# Tuning an antibody against an archaeal Lrp/AsnC domain

The surface this antibody Fv covered was made of two helices and their neighbouring loops, with acidic and basic side chains scattered around a histidine and a tyrosine. It belonged to an Lrp/AsnC ligand binding domain-containing protein from a DPANN group archaeon.

Target: MALKAMIIAYVLIIAKSGTEKSVVSELKHYKEIVDAEILYGEYDILAKIKVKEIADLNEFLLSKVRRVDGVEKTSTLISAA

Starting Fv: VH: EVKLHQSGAELVNPGASVKISCKAPGYPFIGHRTEWVKQRPGHGLEWIGEIAPMKRTANYNEKFKDKATFTADTSSNTAYMQLSSLTSDDSAVYYCAKSPFLYWGQGTTVTVSS VL: DIELTQSPSSMYASLGERVTITCKASQDISEYLNWFQQKPGKSPKTLIYHSDSLNDGVPSRFSGSGSGQDYSLIISSLEFEDMGIYYCLQLYSLPYTFGGGTKLELK

Backbone model:
């Protein structure tokens, strides 16, 4: 029995001021979110995402992450290794 | 245990409107979407829609798009659903929940007189 | 719209029994499925989210499993307080939809 390799991505999030904790709270209810943490700097939140296929990543970002109230902008980095 | 607090029961005449409130504590629910659900005996549970006040967007189930209107007051962490042109079919218990449906309100019973 | 079909629609079970309730979706919903309990006259209480994650404050006798179209809620050892109606809810796509419910009664 063979297991397919998972896709790892990192999403940098700009959140509306004052919503950072609530955004992290909601994101952490998704299994695709391995971890999410608040940052100092240009971006407010870093989320690590694990999915089965690239198509799943796009669907998760569009239908779940970007629908979290407070999320203003996302920037996605897909792990090469 | 975190609970959402909904406004009290309503007994209303046909053709009237009613506005139901759903208040959440501040943390962690600042910015969470508020979901609205209708429950009637014999018709099960139906998703009415949701509001995301920070994004200033709402999504309505097609069945309710001409019946329900969502608003919110972010300063008080309160969401509202207005039901218009009430008929006996609108008699139900209405629930709010916070996305992704982990916490529910206590429900608001609306009774439309015949 | 995604249809959720629960089985059984009602059942009787004895204290201490293992209970399994199923929910079948009309399409793959990628584990975006919650289970909640509702007792007569009471608000819903979410037990399981995202197919198998236990909600805060829910006893560990509750568990969930499943993927694709087929999902299960399991109560490992039934207690008196577990009587009520159990529903599944899909959160994969709008409009969100609910199963028809499973009424669980003491034998």
């Amino acid at each position: 029995m063979a297991l397919k390799a998972m896709i790892i991505a990192y999403v940098l999030i700009i959140a509306k001021s004052g919503t950072e904790k609530s955004v992290v709270s909601e994101l952490k209810h998704y299994k695709e979110i391995v971890d999410a943490e608040i940052l100092y700097g240009e971006y407010d939140i870093l989320a690590k995402i694990k999915v089965k296929e690239i198509a799943d990543l796009n669907e998760f970002l569009l239908s779940k992450v970007r629908r979290v109230d407070g999320v203003e902008k996302t920037s996605t980095l897909i792990s090469a290794a | 245990e975190v609970k959402l607090h909904q406004s009290g029961a309503e007994l209303v005449n046909p053709g009237a409107s009613v506005k139901i409130s759903c208040k959440a504590p501040g943390y962690p629910f600042i910015g969470h979407r508020t979901e609205w659900v209708k429950q009637r005996p014999g018709h099960g549970l139906e998703w009415i829609g949701e509001i995301a006040p920070m994004k200033r967007t709402a999504n309505y189930n097609e069945k309710f798009k001409d019946k329900a209107t969502f608003t919110a007051d972010t300063s008080s962490n309160t969401a509202y659903m207005q039901l218009s042109s009430l008929t006996s079919d609108d008699s139900a218990v209405y629930y709010c929940a916070k996305s992704p449906f982990l916490y529910w309100g206590q429900g608001t019973t609306v009774t439309v007189s015949s | 719209d995604i249809e959720l079909t629960q089985s059984p629609s009602s059942m009787y079970a004895s204290l201490g029994e293992r209970v399994t309730i199923t929910c079948k979706a009309s399409q793959d919903i990628s584990e975006y499925l919650n289970w909640f309990q509702q007792k007569p006259g009471k608000s819903p209480k979410t037990l399981i989210y995202h197919s198998d994650s236990l909600n805060d404050g829910v006893p560990s006798r509750f568990s969930g499993s499943g993927s694709g179209q087929d999902y299960s809620l399991i109560i490992s050892s039934l207690e008196f307080e577990d009587m009520g109606i159990y529903y599944c809810l899909q959160l994969y796509s709008l409009p969100y939809t609910f199963g028809g419910g499973t009424k669980l009664e003491l034998k």

All structures and binding effects here were computed, not measured, and may be mistaken. H: and L: mark the antibody's heavy and light chains, target residues have no prefix, and numbering runs sequentially along each chain.

At the start, heavy-chain CDR-H2 lay against the loop around D69, CDR-H3 rested on H29, and the light chain covered Y30, K31, E32 and K64. Each step modified the working design, meaning the best one so far.

1. The thing to know about H:R33→H with L:D52→W is that the pair greatly weakened predicted binding. H:R33 had formed a salt bridge with E26 and a hydrogen bond to the R67 backbone, while L:D52 had paired with K31. The variant could not be placed reliably on the target, and neither substitution could be blamed alone.

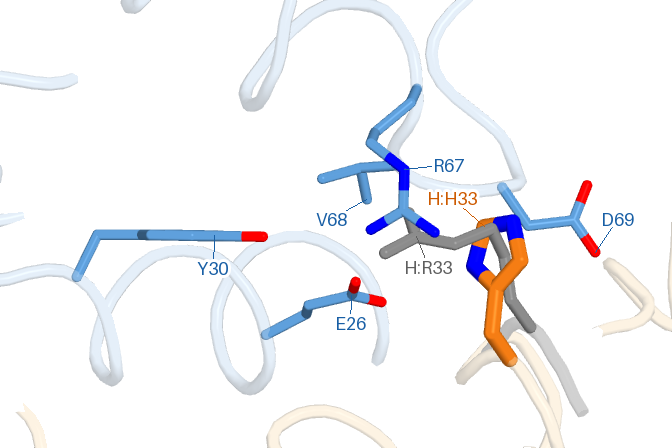
H:R33→H near E26 and R67, with the old side chain gray, the new one orange and target residues blue. Throughout, dashed lines are the polar contacts of just the one model drawn; the text follows the consensus of the predictions, so the two can differ.

2. H:P53→A with H:P100→L appeared to improve modelled binding, and both entered the working design. H:A53 made a backbone hydrogen bond to D69, which proline had only grazed, plausibly because alanine has the backbone NH that proline lacks. H:L100 lay against E26 and Y30 instead of H29. Either could have supplied the gain, which came despite lost hydrogen bonds to S22 and E26.

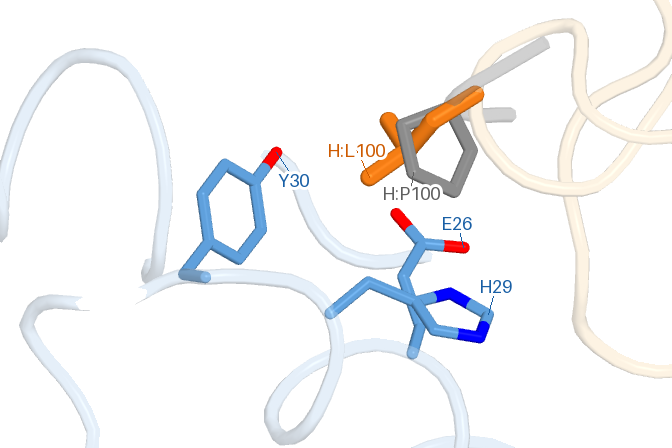
H:P100→L beside E26, H29 and Y30.

3. Versus the working design, H:N59→D was predicted to bind about equally well, and it was not kept. A glancing contact with R67 became a salt bridge. The cost of stripping water from the charges may have cancelled their attraction.

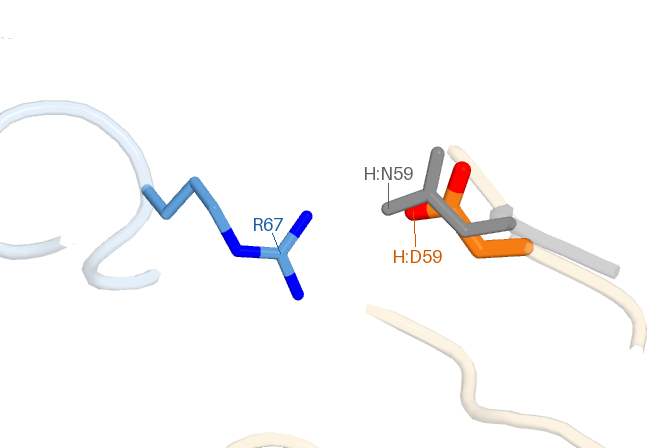
H:N59→D beside R67.

4. The main point about H:A53→P with H:F101→R is that the computed interaction became far weaker. No dependable bound structure emerged. Proline could not donate a backbone hydrogen bond to D69, but the starting design had tolerated it. That cast suspicion, without proof, on the arginine, although H:F101 had made no consistent target contact.

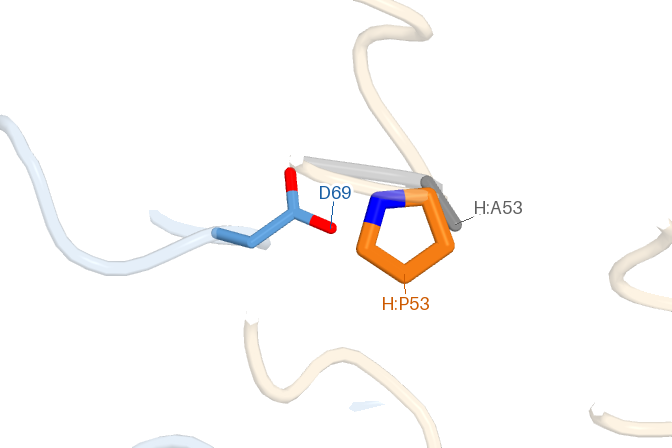
H:A53→P beside D69.

5. L:D52→N appeared to have little effect on predicted binding, so aspartate stayed. Its salt bridge to K31 became a hydrogen bond, suggesting that a neutral polar partner was enough for this lysine.

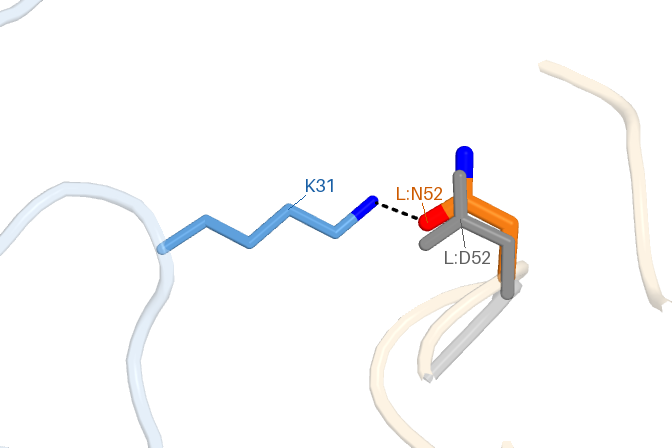
L:D52→N beside K31.

6. Against the working design, H:M54→I was modelled as a comparable binder and was set aside. Methionine had touched K16, T19 and D69. The shorter, branched isoleucine traded K16 for G70 and preserved the backbone hydrogen bond to D69, apparently an even exchange.

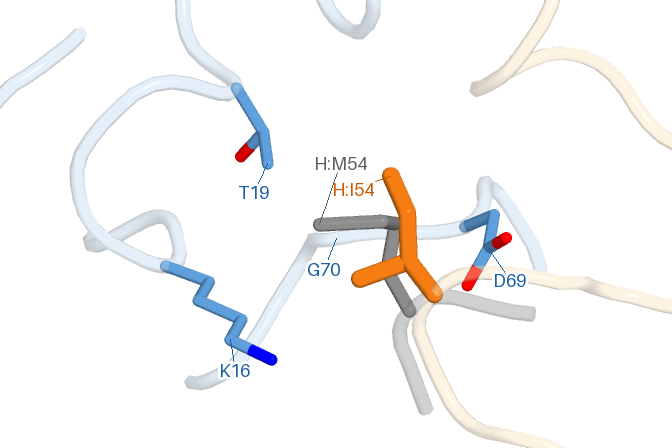
H:M54→I among K16, T19, D69 and G70.

7. What mattered about H:P28→T with H:A53→L was that the pair weakened the predicted interaction. Proline had nestled against S22 and S25, whereas threonine only brushed S22, and H:Y27 lost contact with K21. H:L53 retained the backbone bond to D69. Looser packing along the helix was one possible cause, and leucine's bulk another.

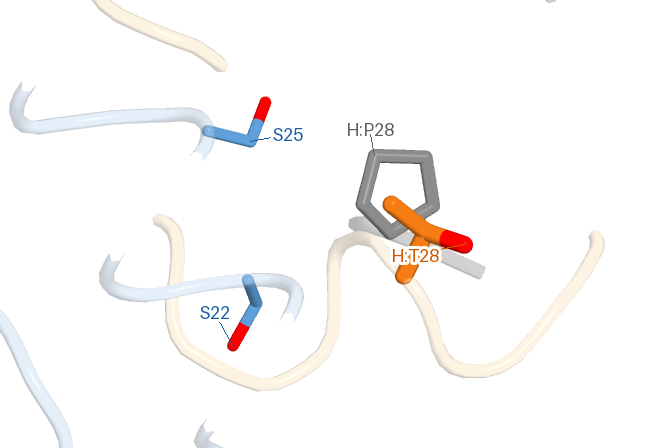
H:P28→T beside S22 and S25.

8. H:R33→E appeared to impair modelled binding severely. The salt bridge to E26 and the hydrogen bond to the R67 backbone vanished, and a negative charge now sat close to E26. Arginine's interactions had seemingly more than paid for its own closeness to positively charged R67.

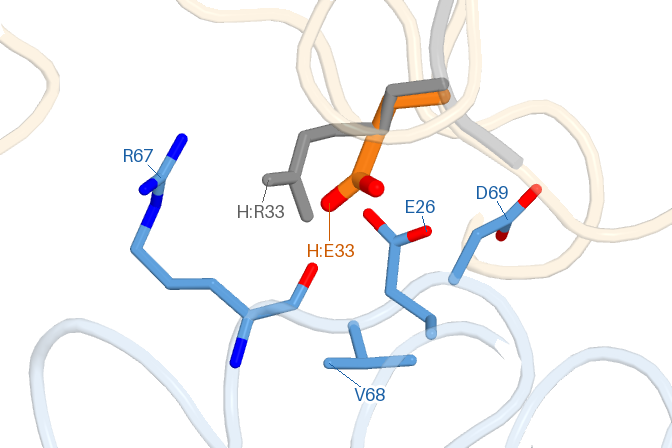
H:R33→E near E26, R67, V68 and D69.

9. Versus the working design, H:M54→R was predicted to be much the weaker binder. With no trustworthy placement, there were no new contacts to explain why. A long, positive side chain may have fitted poorly where methionine had lain against K16, even with D69 nearby.

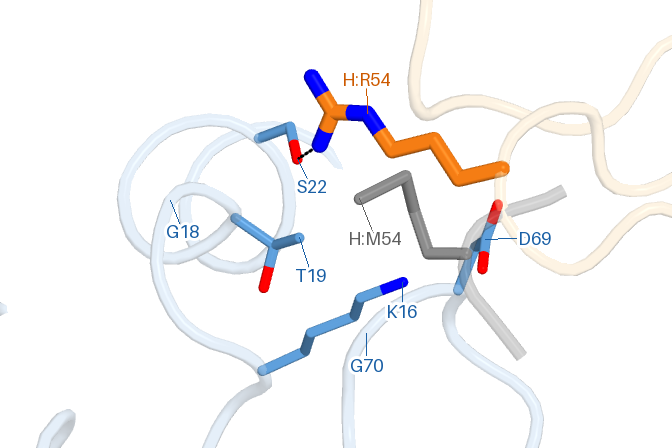
H:M54→R among K16, T19, D69 and G70.

10. The thing to know about H:E50→N is that it sharply weakened the computed interaction. Glutamate had formed a salt bridge with R67, and the variant found no convincing position on the target. Shorter and uncharged, asparagine probably could not replace that pairing.

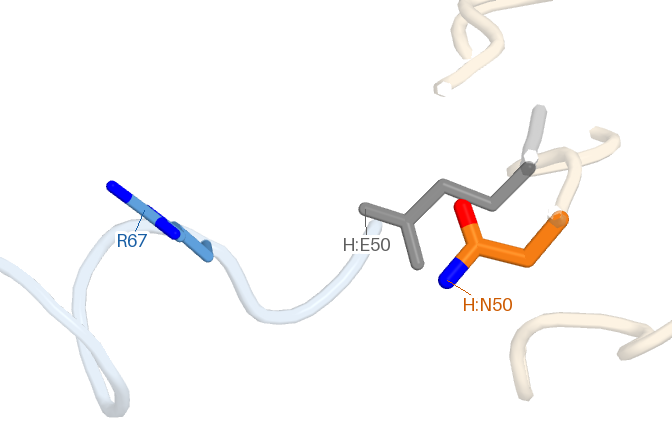
H:E50→N beside R67.

11. H:R33→S with L:L94→Y appeared to impair predicted binding. Serine lost the E26 salt bridge and only skimmed R67 and D69. Tyrosine settled against R67, which leucine had scarcely reached, and CDR-H1 gained backbone hydrogen bonds to S22. These additions may have cushioned the loss of arginine.

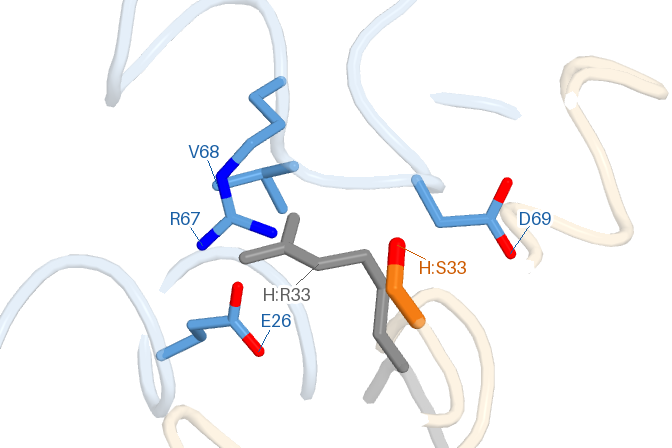
H:R33→S near E26, R67, V68 and D69.

12. Compared with the working design, H:R33→N with H:L100→M was expected to bind far more weakly. Asparagine kept the hydrogen bond to the R67 backbone but not the E26 salt bridge. Methionine stayed on Y30 but exchanged E26 for H29. Both substitutions thus gave up E26, hinting at its importance.

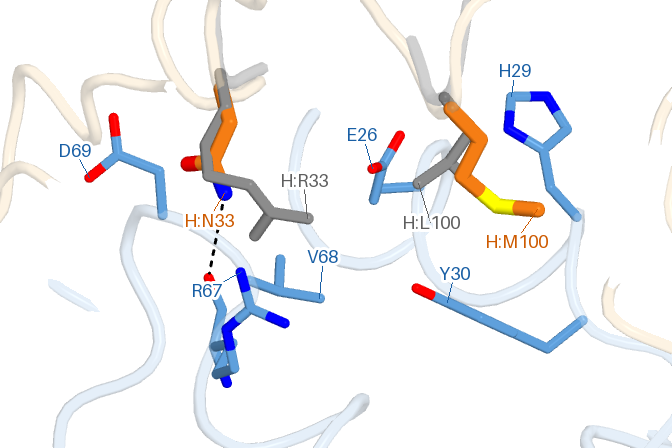
H:R33→N and H:L100→M near E26, H29, Y30 and R67.

13. The main point about H:M54→Q is that it strengthened the predicted interaction and joined the working design. Glutamine preserved methionine's contacts, reached G70 and added a hydrogen bond to K16. Its neutral amide, on a side chain of similar length, seemed to suit this polar spot. Elsewhere, L:L94 came to rest against R67.

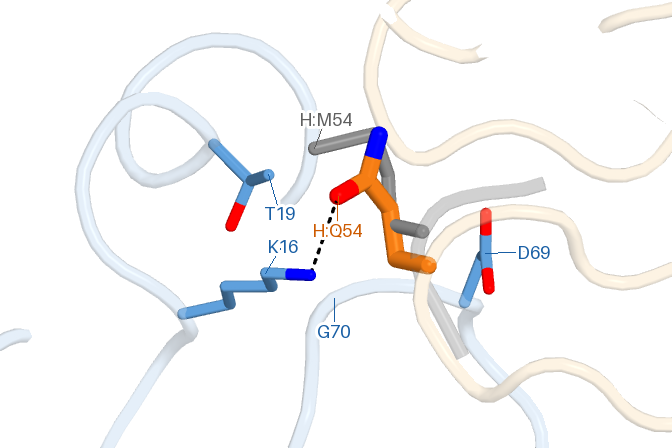
H:M54→Q among K16, T19, D69 and G70.

14. H:I30→A with H:Q54→G appeared to leave modelled binding about the same, and neither was adopted. H:A30, like the isoleucine, made only light contact. Glycine lost glutamine's side-chain contacts but kept the backbone bond to D69. New hydrogen bonds from H:G31 to D69 and from H:H32 to S22 and E26 may have compensated, so the K16 bond did not look indispensable.

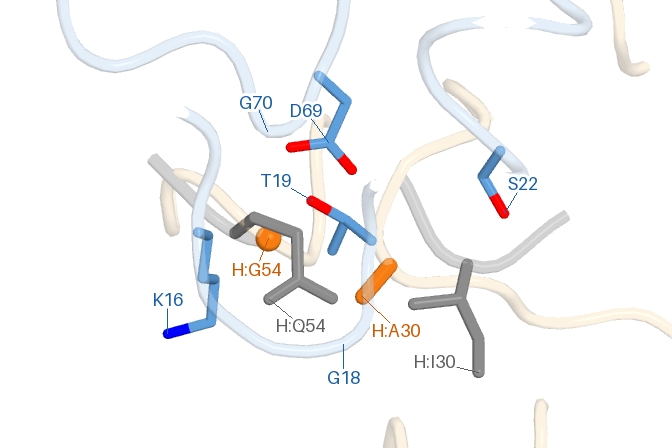
H:Q54→G and H:I30→A near K16, T19, S22 and D69.

15. Versus the working design, H:S99→L with L:S30→K was predicted to be the stronger binder, and both were kept. Leucine lay across E26 and H29, where serine had hardly reached E26. L:S30 had lacked a stable partner, but lysine formed a salt bridge with E59, which L:Y92 now also engaged. Added packing, charge pairing or both could have explained the gain.

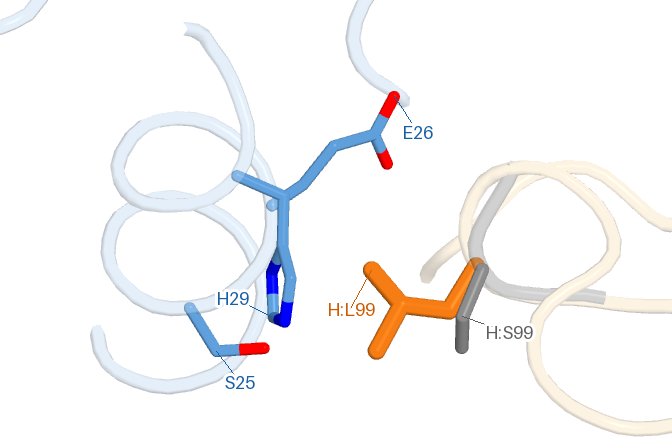
H:S99→L beside S25, E26 and H29.

The best design came from step 15 and carried H:P53→A, H:M54→Q, H:S99→L, H:P100→L and L:S30→K. Its predicted binding was far better than the starting design's, and its interface was modelled with confidence.

Final Fv: VH: EVKLHQSGAELVNPGASVKISCKAPGYPFIGHRTEWVKQRPGHGLEWIGEIAAQKRTANYNEKFKDKATFTADTSSNTAYMQLSSLTSDDSAVYYCAKLLFLYWGQGTTVTVSS VL: DIELTQSPSSMYASLGERVTITCKASQDIKEYLNWFQQKPGKSPKTLIYHSDSLNDGVPSRFSGSGSGQDYSLIISSLEFEDMGIYYCLQLYSLPYTFGGGTKLELK

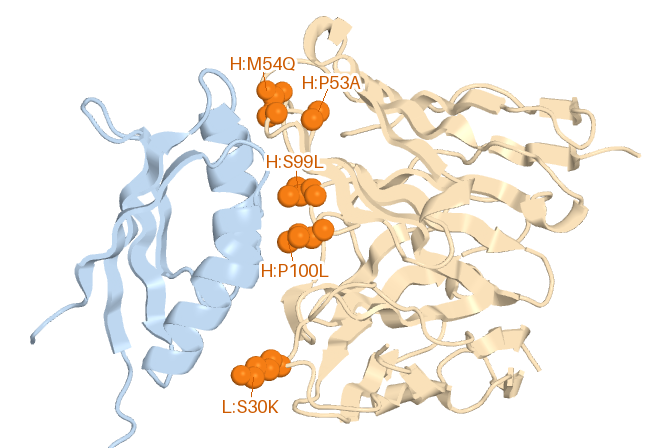
The final complex, with the target pale blue, the binder pale orange and the substituted side chains as orange spheres.

## What this target wanted

The predictions favored two charged anchors: arginine at H:33 facing E26, and glutamate at H:50 facing R67. Beside the D69 loop, they favored backbone hydrogen bonds from H:53 through H:55, with alanine at H:53 and neutral, polar glutamine at H:54, though glycine served there alongside H:A30.

The preferred design also laid leucines at H:99 and H:100 over E26, H29 and Y30, and offered E59 a lysine at L:30. These, like H:A53, arrived in pairs, so their individual worth remained uncertain. At L:52, either aspartate or asparagine suited K31.

The predictions argued against replacing either anchor, notably with an acid next to E26, and against arginine at H:54. They also disfavored H:P53 combined with H:R101, and H:T28 combined with H:L53. An extra salt bridge from H:59 to the already engaged R67 brought no clear predicted benefit.